Designing a minibinder against a Streptomyces PLAT domain-containing protein

Target sequence: MSTDRTINVRFFNEWGADLQNVVLKFSTSKSGVESDSYKLDLLKDGDSAGPFLRHYQTGMGSENFDYWYVEFVSTGQPSGKYWTKNNFSCVLDSDVDNTREAHFWVGGTQKEAYTGFPEAGGGWEDGYDGTPKKDPKSDYTCYVSLDGPA

Starting binder sequence: MAKRKLTAEEEAAIHNTKRNIRMLERRLNQLMREDEGSENIEKAAKIQKKLVELREELKRLKAAR

The predicted pose of the binder on its target:
Amino acid sequence: MSTDRTINVRFFNEWGADLQNVVLKFSTSKSGVESDSYKLDLLKDGDSAGPFLRHYQTGMGSENFDYWYVEFVSTGQPSGKYWTKNNFSCVLDSDVDNTREAHFWVGGTQKEAYTGFPEAGGGWEDGYDGTPKKDPKSDYTCYVSLDGPA
Amino acid sequence: MAKRKLTAEEEAAIHNTKRNIRMLERRLNQLMREDEGSENIEKAAKIQKKLVELREELKRLKAAR
């Protein structure tokens, strides 16, 4: 039997500029069927927003992946619209992701989006303080290059 | 031929695929230990199908270098 789960997500702007028209979408299907969607008119550089509730399933029916999507307009150079590539999947595990919040963020140096789970694996001992993980390419995070600017 | 340098996109795909495989393997292992009846067989088969797909993807990604 599948089990419906929820997790809180916090989105961080680590882009280096203010973001406009931020759209977050979470899905259990790669075909663009979203389970949760959120919009922000403005997110200032260095700020975060949340918590955003996202749904996912574990156990029976776990044939779907957990997809993460963001788009936004950067006010910084190069200015324009950026978005995550299709099929950005980072699988959620209720035993690993049983924390207060998952982190979802964009970084302008590499023009990438990241998902991170600060308490993933139970061995993450940096003293969780609600900030994004500074090493975004750890064994417990996923990342993707952004398309754009457009 | 000598191996070529991976692009940033190829590195990300390999990284994410390995991470997703690890998470699904943990989920499968937990499911098999719970022994919650015959439905666990169907759940395990679906997870194993996803793992086969991810392992083949990983193999293709690594073979490109």
């Amino acid at each position: 039997m599948s089990t419906d789960r929820t997790i809180n997500v916090r989105f961080f702007n680590e882009w280096g500029a203010d973001l406009q028209n931020v759209v977050l979408k979470f899905s259990t299907s790669k075909s663009g069927v979203e389970s949760d969607s959120y919009k922000l008119d403005l997110l200032k550089d260095g700020d975060s927003a949340g918590p955003f509730l996202r749904h996912y399933q574990t156990g029976m029916g776990s044939e779907n992946f957990d997809y993460w999507y963001v788009e936004f307009v950067s006010t910084g150079q190069p200015s324009g619209k950026y978005w995550t590539k299709n099929n950005f999947s980072c699988v959620l595990d209720s035993d690993v992701d049983n924390t207060r919040e998952a982190h979802f963020w964009v970084g302008g140096t590499q023009k990438e989006a990241y998902t991170g789970f600060p308490e993933a694996g139970g061995g993450w001992e940096d003293g969780y303080d609600g900030t994004p993980k500074k090493d975004p390419k750890s064994d417990y995070t996923c990342y993707v290059s952004l398309d754009g600017p457009a | 031929m000598a191996k070529r340098k991976l692009t940033a996109e190829e590195e990300a795909a390999i990284h994410n695929t390995k991470r997703n495989i690890r998470m699904l393997e943990r989920r499968l292992n937990q499911l098999m230990r719970e022994d919650e009846g015959s439905e666990n067989i169907e759940k395990a088969a679906k997870i194993q199908k996803k793992l086969v797909e991810l392992r083949e993807e990983l193999k293709r990604l690594k073979a490109a270098r």

All structures and binding effects described here were computed, not observed in experiments.

1. With H15Q, R22Y and K43L, the complex was predicted to form less readily than with the template (the best design so far, here the starting one). In binder helix 1, H15 had hydrogen-bonded to the target's S138 and T141 backbone and lain against Y143, while R22 had engaged target D139. K43, in helix 2, had no lasting partner. The variant could not be placed reliably, leaving its contacts unknown.

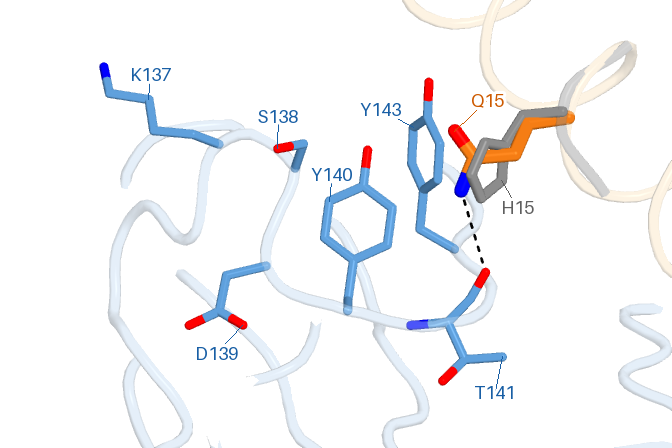
H15Q near target S138, T141 and Y143, with the old side chain gray, the new one orange and target residues blue. The close-ups each come from a single predicted structure, whose polar contacts are dashed; the discussion ignores those that don't recur across predictions.

2. Carrying K46P, the binder was predicted to bind like the template, which was kept. K46, in helix 2, had only grazed target G61, whereas proline rested against G59 and M60. That contact may have offset proline's usual cost to a helix.

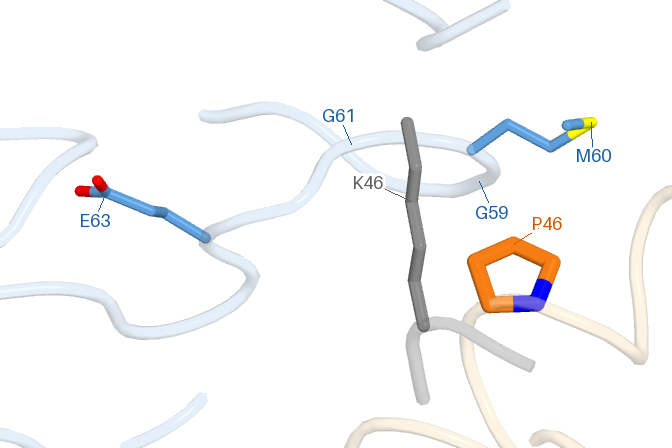
K46P beside target G59, M60 and G61.

3. For E9V, the predicted binding outlook was negative. E9, early in helix 1, had formed a salt bridge with target K85, and with valine no dependable binding geometry emerged. This lone mutation suggested that an acidic group was useful near that lysine.

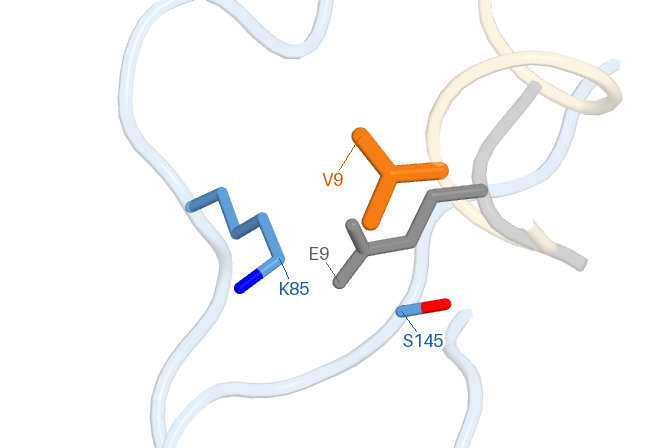
E9V with target K85 and S145.

4. Against the target, the A12P, N16I, R19G variant was predicted to perform far worse than the template. Binder A12 and N16 had hydrogen-bonded with target Y143, and R19 had lain against C90, F117, Y140 and C142. The placement became uncertain. Proline and glycine may also have destabilized helix 1, but the effects could not be separated.

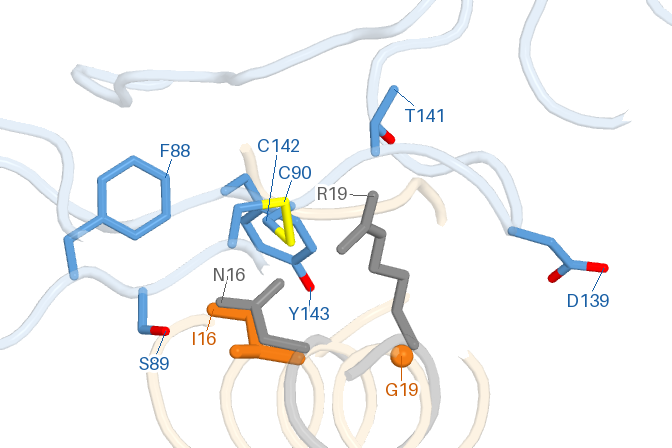
R19G and N16I, laid onto the earlier pose, near target C90, C142 and Y143.

5. In the A12L, R26D, K50A variant, predicted recognition of the target was far poorer than in the template. Binder A12 had sat against target Y143, R26 had brushed D93 and V96, and K50 had touched F65 and hydrogen-bonded to the N64 backbone. No trustworthy complex emerged. Leucine may have crowded Y143, or alanine left F65 uncovered.

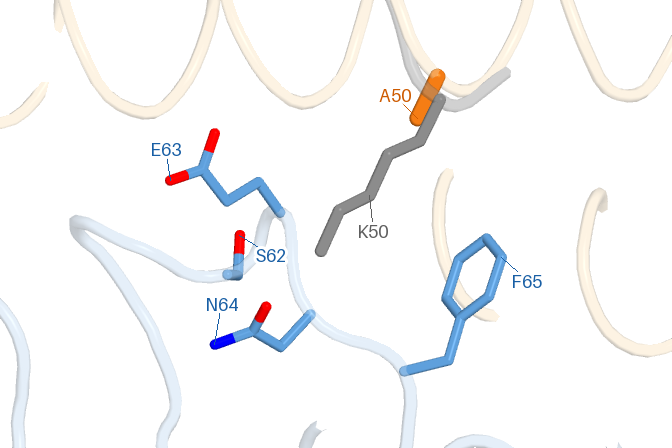
K50A, laid onto the earlier pose, near target N64 and F65.

6. With R19Q, the complex was expected to form less readily. Arginine had stretched along target C90, F117, Y140 and C142 and hydrogen-bonded to the V91 backbone. The glutamine variant found no convincing position, probably because a shorter, neutral side chain could not combine that reach and bonding.

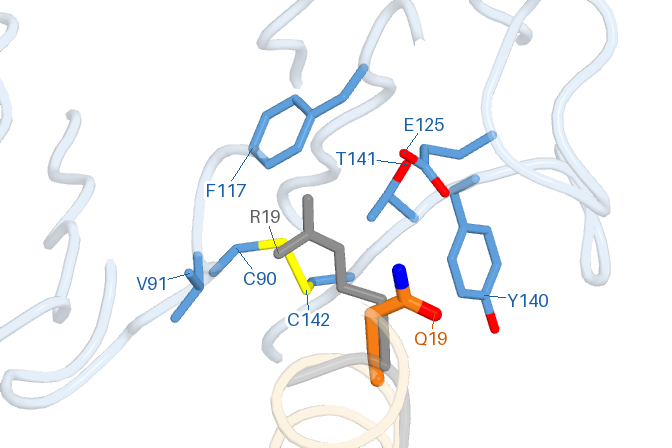
R19Q among target C90, V91, F117, Y140 and C142.

7. Carrying N16F, M23R and K50W, the binder was predicted to bind far worse than the template. Binder N16 had bonded to the target's Y143 backbone, M23 had rested on V91 and D93, and K50 on F65. The model offered no firm arrangement. Phenylalanine lacks asparagine's hydrogen-bonding amide, and any of the three larger side chains might have crowded the interface.

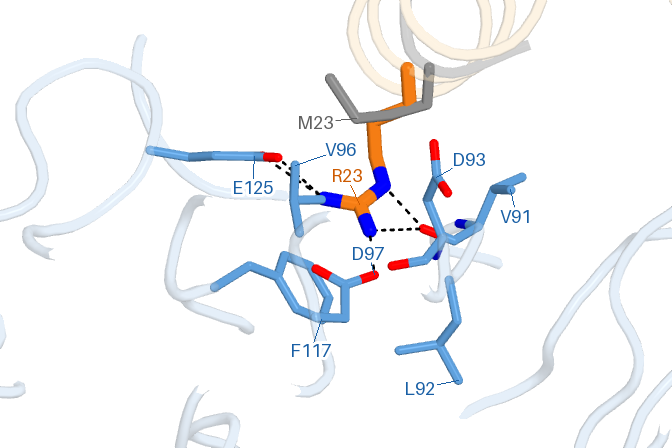
M23R near target V91, L92 and D93.

8. For R27Q, Q30T and K50R, the predicted binding outlook was neutral, and the template stayed. Binder position 27 traded a hydrogen bond to the target's L92 backbone for one to S94, and position 30 lost contact with D95. R50 kept the N64 backbone bond but leaned on N64 instead of F65. Elsewhere, binder K46 reached M60 and H15 lost its S138 bond, so gains and losses apparently balanced.

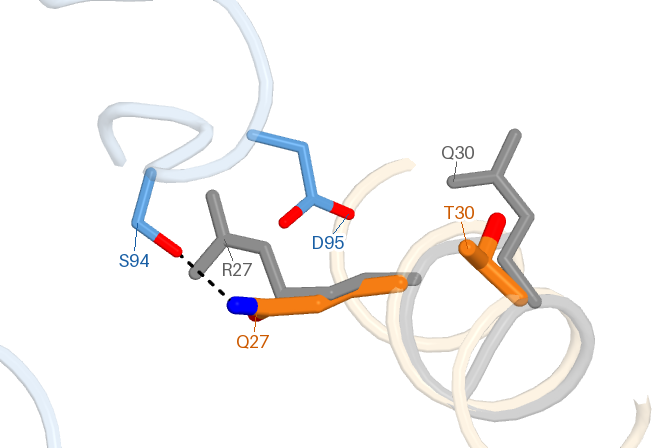
R27Q and Q30T near target S94 and D95, with the old binder laid onto the new pose.

9. Against the target, the N20E, E39N, K43E variant was predicted to perform far worse than the template, and its placement was unresolved. Only N20 had held a steady contact, touching target V91 and bonding to its backbone. Glutamate's side chain cannot donate a hydrogen bond, making N20E a plausible but unproven cause.

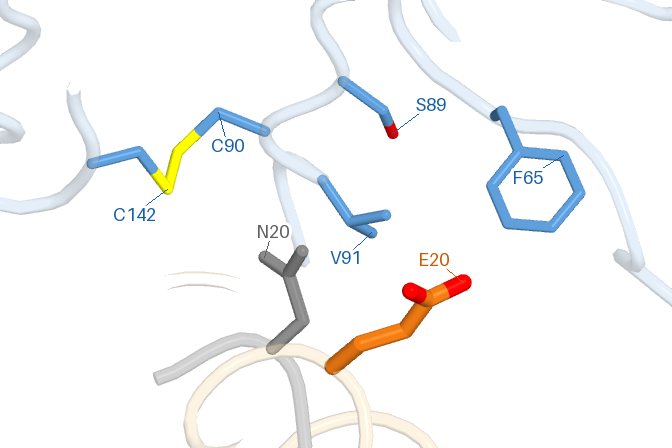
N20E near target S89, C90 and V91.

10. In the R19E variant, predicted recognition was poorer than in the template, again without a credible bound structure. Glutamate shortened the side chain that had spanned target C90, F117, Y140 and C142, and reversed its charge. Together with R19Q, this suggested that the site needed arginine's length, its charged hydrogen-bond donors, or both.

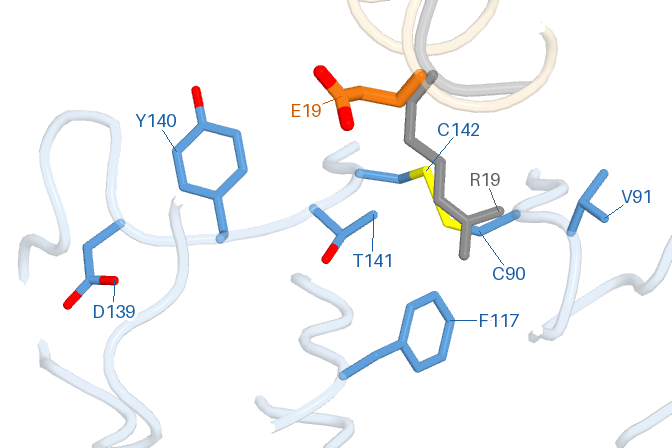
R19E among target C90, V91, F117, Y140 and C142.

11. With H15Q, R26L and E42R, the complex was predicted to form far less readily, and no clear pose was found. Binder R26 had been marginal and E42 had no steady partner, whereas H15 had engaged target S138, T141 and Y143. Both H15Q variants had now lost ground, hinting that the imidazole ring mattered, though the mutation was never tested alone.

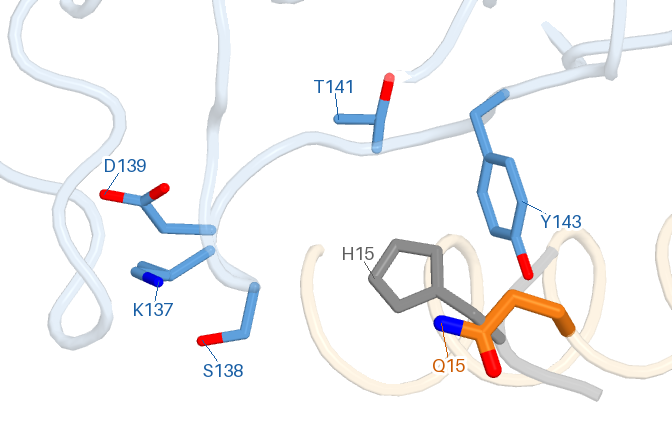
H15Q near target K137, S138, T141 and Y143.

12. Carrying A12S, K49R and K50M, the binder was predicted to bind better than the template, and it became the new template. S12 stayed against target Y143 without the earlier backbone hydrogen bond. R49 gained a salt bridge to E63, while M50 gave up the N64 bond and kept against F65, an aromatic ring suited to methionine's flexible, nonpolar chain. The pose also shifted, pairing binder R26 with target E125 and bringing binder E53 onto F65. No single mutation could take the credit.

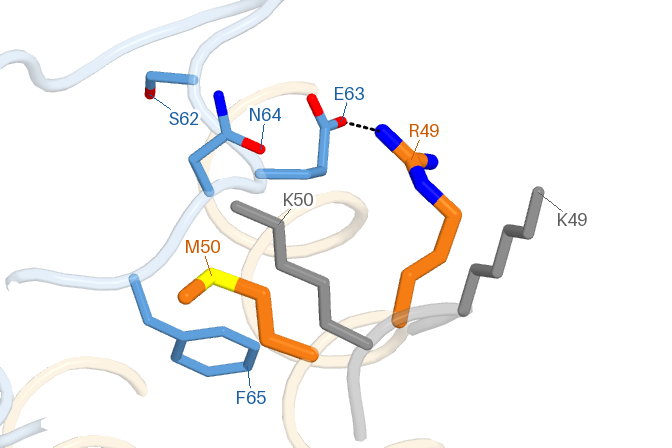
K50M and K49R beside target E63, N64 and F65.

13. For E9D, K43E and K46Q, the predicted binding outlook was positive, and all three were carried forward. D9 still touched target K85, losing the salt bridge but also an unfavorable approach to target D147. E43 gained a hydrogen bond to S94. Q46 moved from S62 to T58 and G59, bonding to the G59 backbone and still touching E63. Binder M23 reached Y140, while R19 lost T141 and R26 lost E125. Better polar contacts along helix 2 may have outweighed the losses.

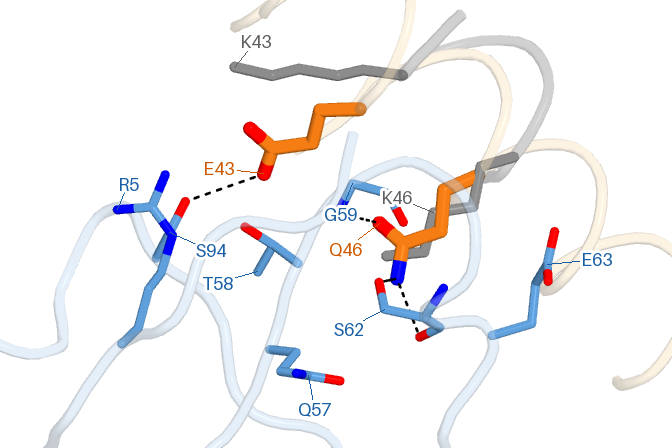
K46Q and K43E near target T58, G59, S62, E63 and S94.

14. Against the target, the E11L, N16Q, R22K variant was predicted to perform far worse than the template. Binder position 11 remained peripheral, and K22 preserved the salt bridge to target D139 but not the backbone bond. Q16 abandoned C142 and the Y143 backbone for N87, F88 and S89. Glutamine's extra methylene may have carried the amide past its preferred partner on the target strand.

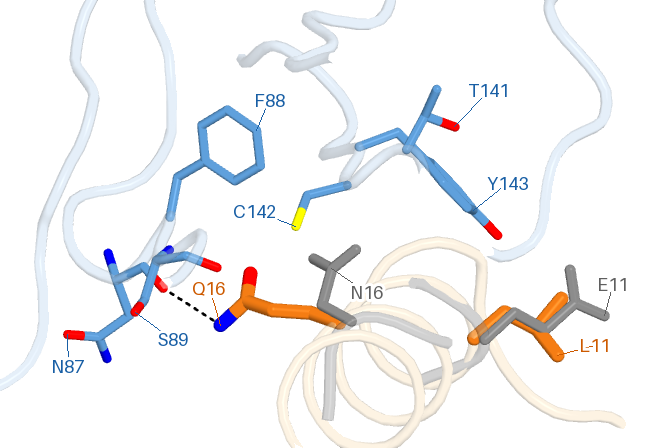
N16Q and E11L near target N87, S89, C142 and Y143.

15. In the R27K, E42K, L54M variant, predicted recognition was poorer than in the template. K27 kept the salt bridge to target D95 but lost the S94 hydrogen bond. E42 had bonded to the target's M1 backbone and touched M60, which K42 only skimmed. M54 remained on F65. Binder H15 and M23 also lost contacts, so the cost may have been spread across the interface.

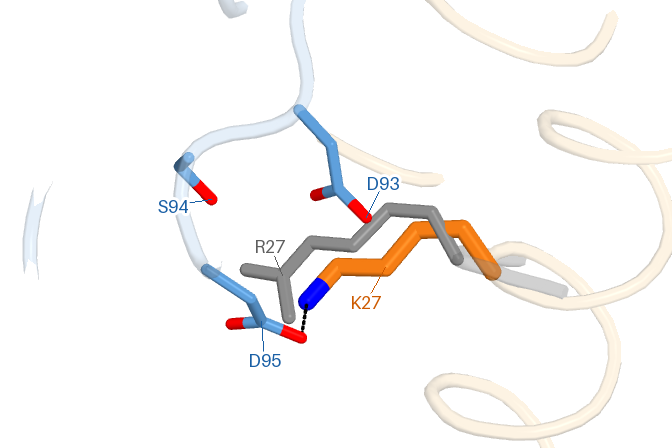
R27K beside target D93, S94 and D95.

16. With R49N, M50T and L54G, the complex was predicted to form less readily. N49 lost the salt bridge to target E63, T50 touched N64 and F65 but no longer reached V91, and G54 left F65, as did binder E53. Binder R22 also lost its D139 salt bridge. The shorter side chains probably covered the target's nonpolar patch less well.

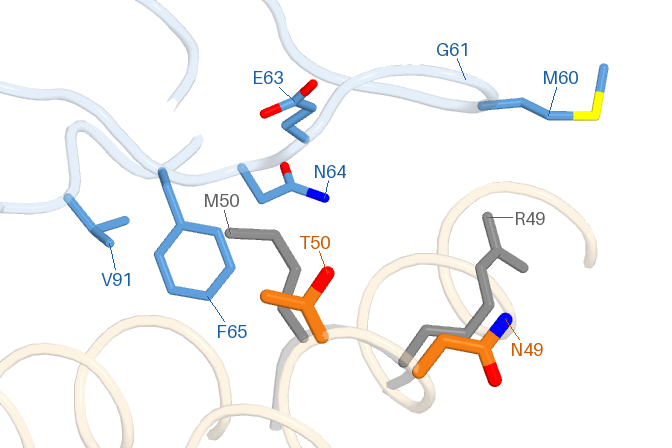
M50T and R49N near target E63, N64, F65 and V91.

17. Carrying E53I, the binder was predicted to bind better than the template, and the mutation was kept. Both side chains lay against target F65, but isoleucine offered the ring a nonpolar surface in place of a charged one. That likely explained the gain, which came although binder M23 lost contact with Y140.

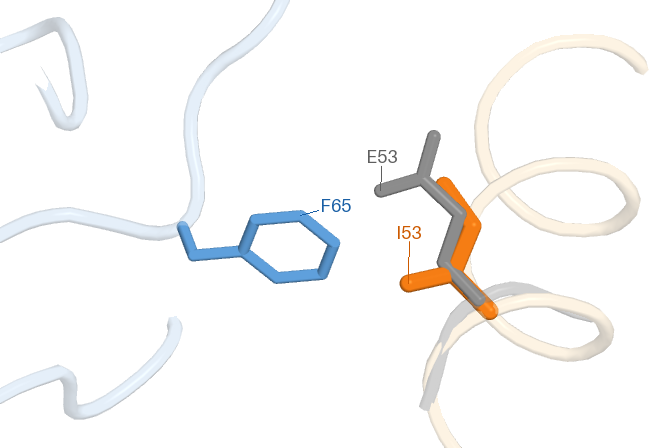
E53I against target F65.

This last variant was the best overall, combining E9D, A12S, K43E, K46Q, K49R, K50M and E53I. It was predicted to bind far better than the starting design, with a confidently modelled interface.

Final binder sequence: MAKRKLTADEESAIHNTKRNIRMLERRLNQLMREDEGSENIEEAAQIQRMLVILREELKRLKAAR

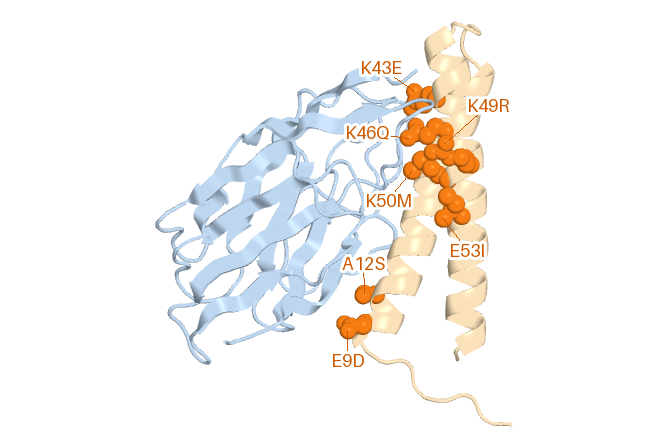
The final complex, with the target pale blue, the binder pale orange and side chains that differ from the start as orange spheres.

On binder helix 1, the predictions favored side chains that both cover the target and hydrogen-bond to its backbone: H15 at S138 and T141, N16 at Y143, and R19 and N20 at V91. The evidence was clearest for R19, where substitutions were tested alone. The better designs also kept an acidic residue at position 9 near target K85 and a small one at position 12 against Y143.

On helix 2, the predictions favored nonpolar M50, I53 and L54 around target F65, with only I53's benefit isolated. Polar partners suited the neighboring surface: in the final model, binder E43 paired with target R5 and S94, and Q46 bonded to G59 and S62.

The predictions argued against replacing R19 with glutamine or glutamate, or E9 with valine. Less certainly, since the mutations came in groups, they disfavored replacing H15, N16 or N20 and shrinking the side chains around target F65.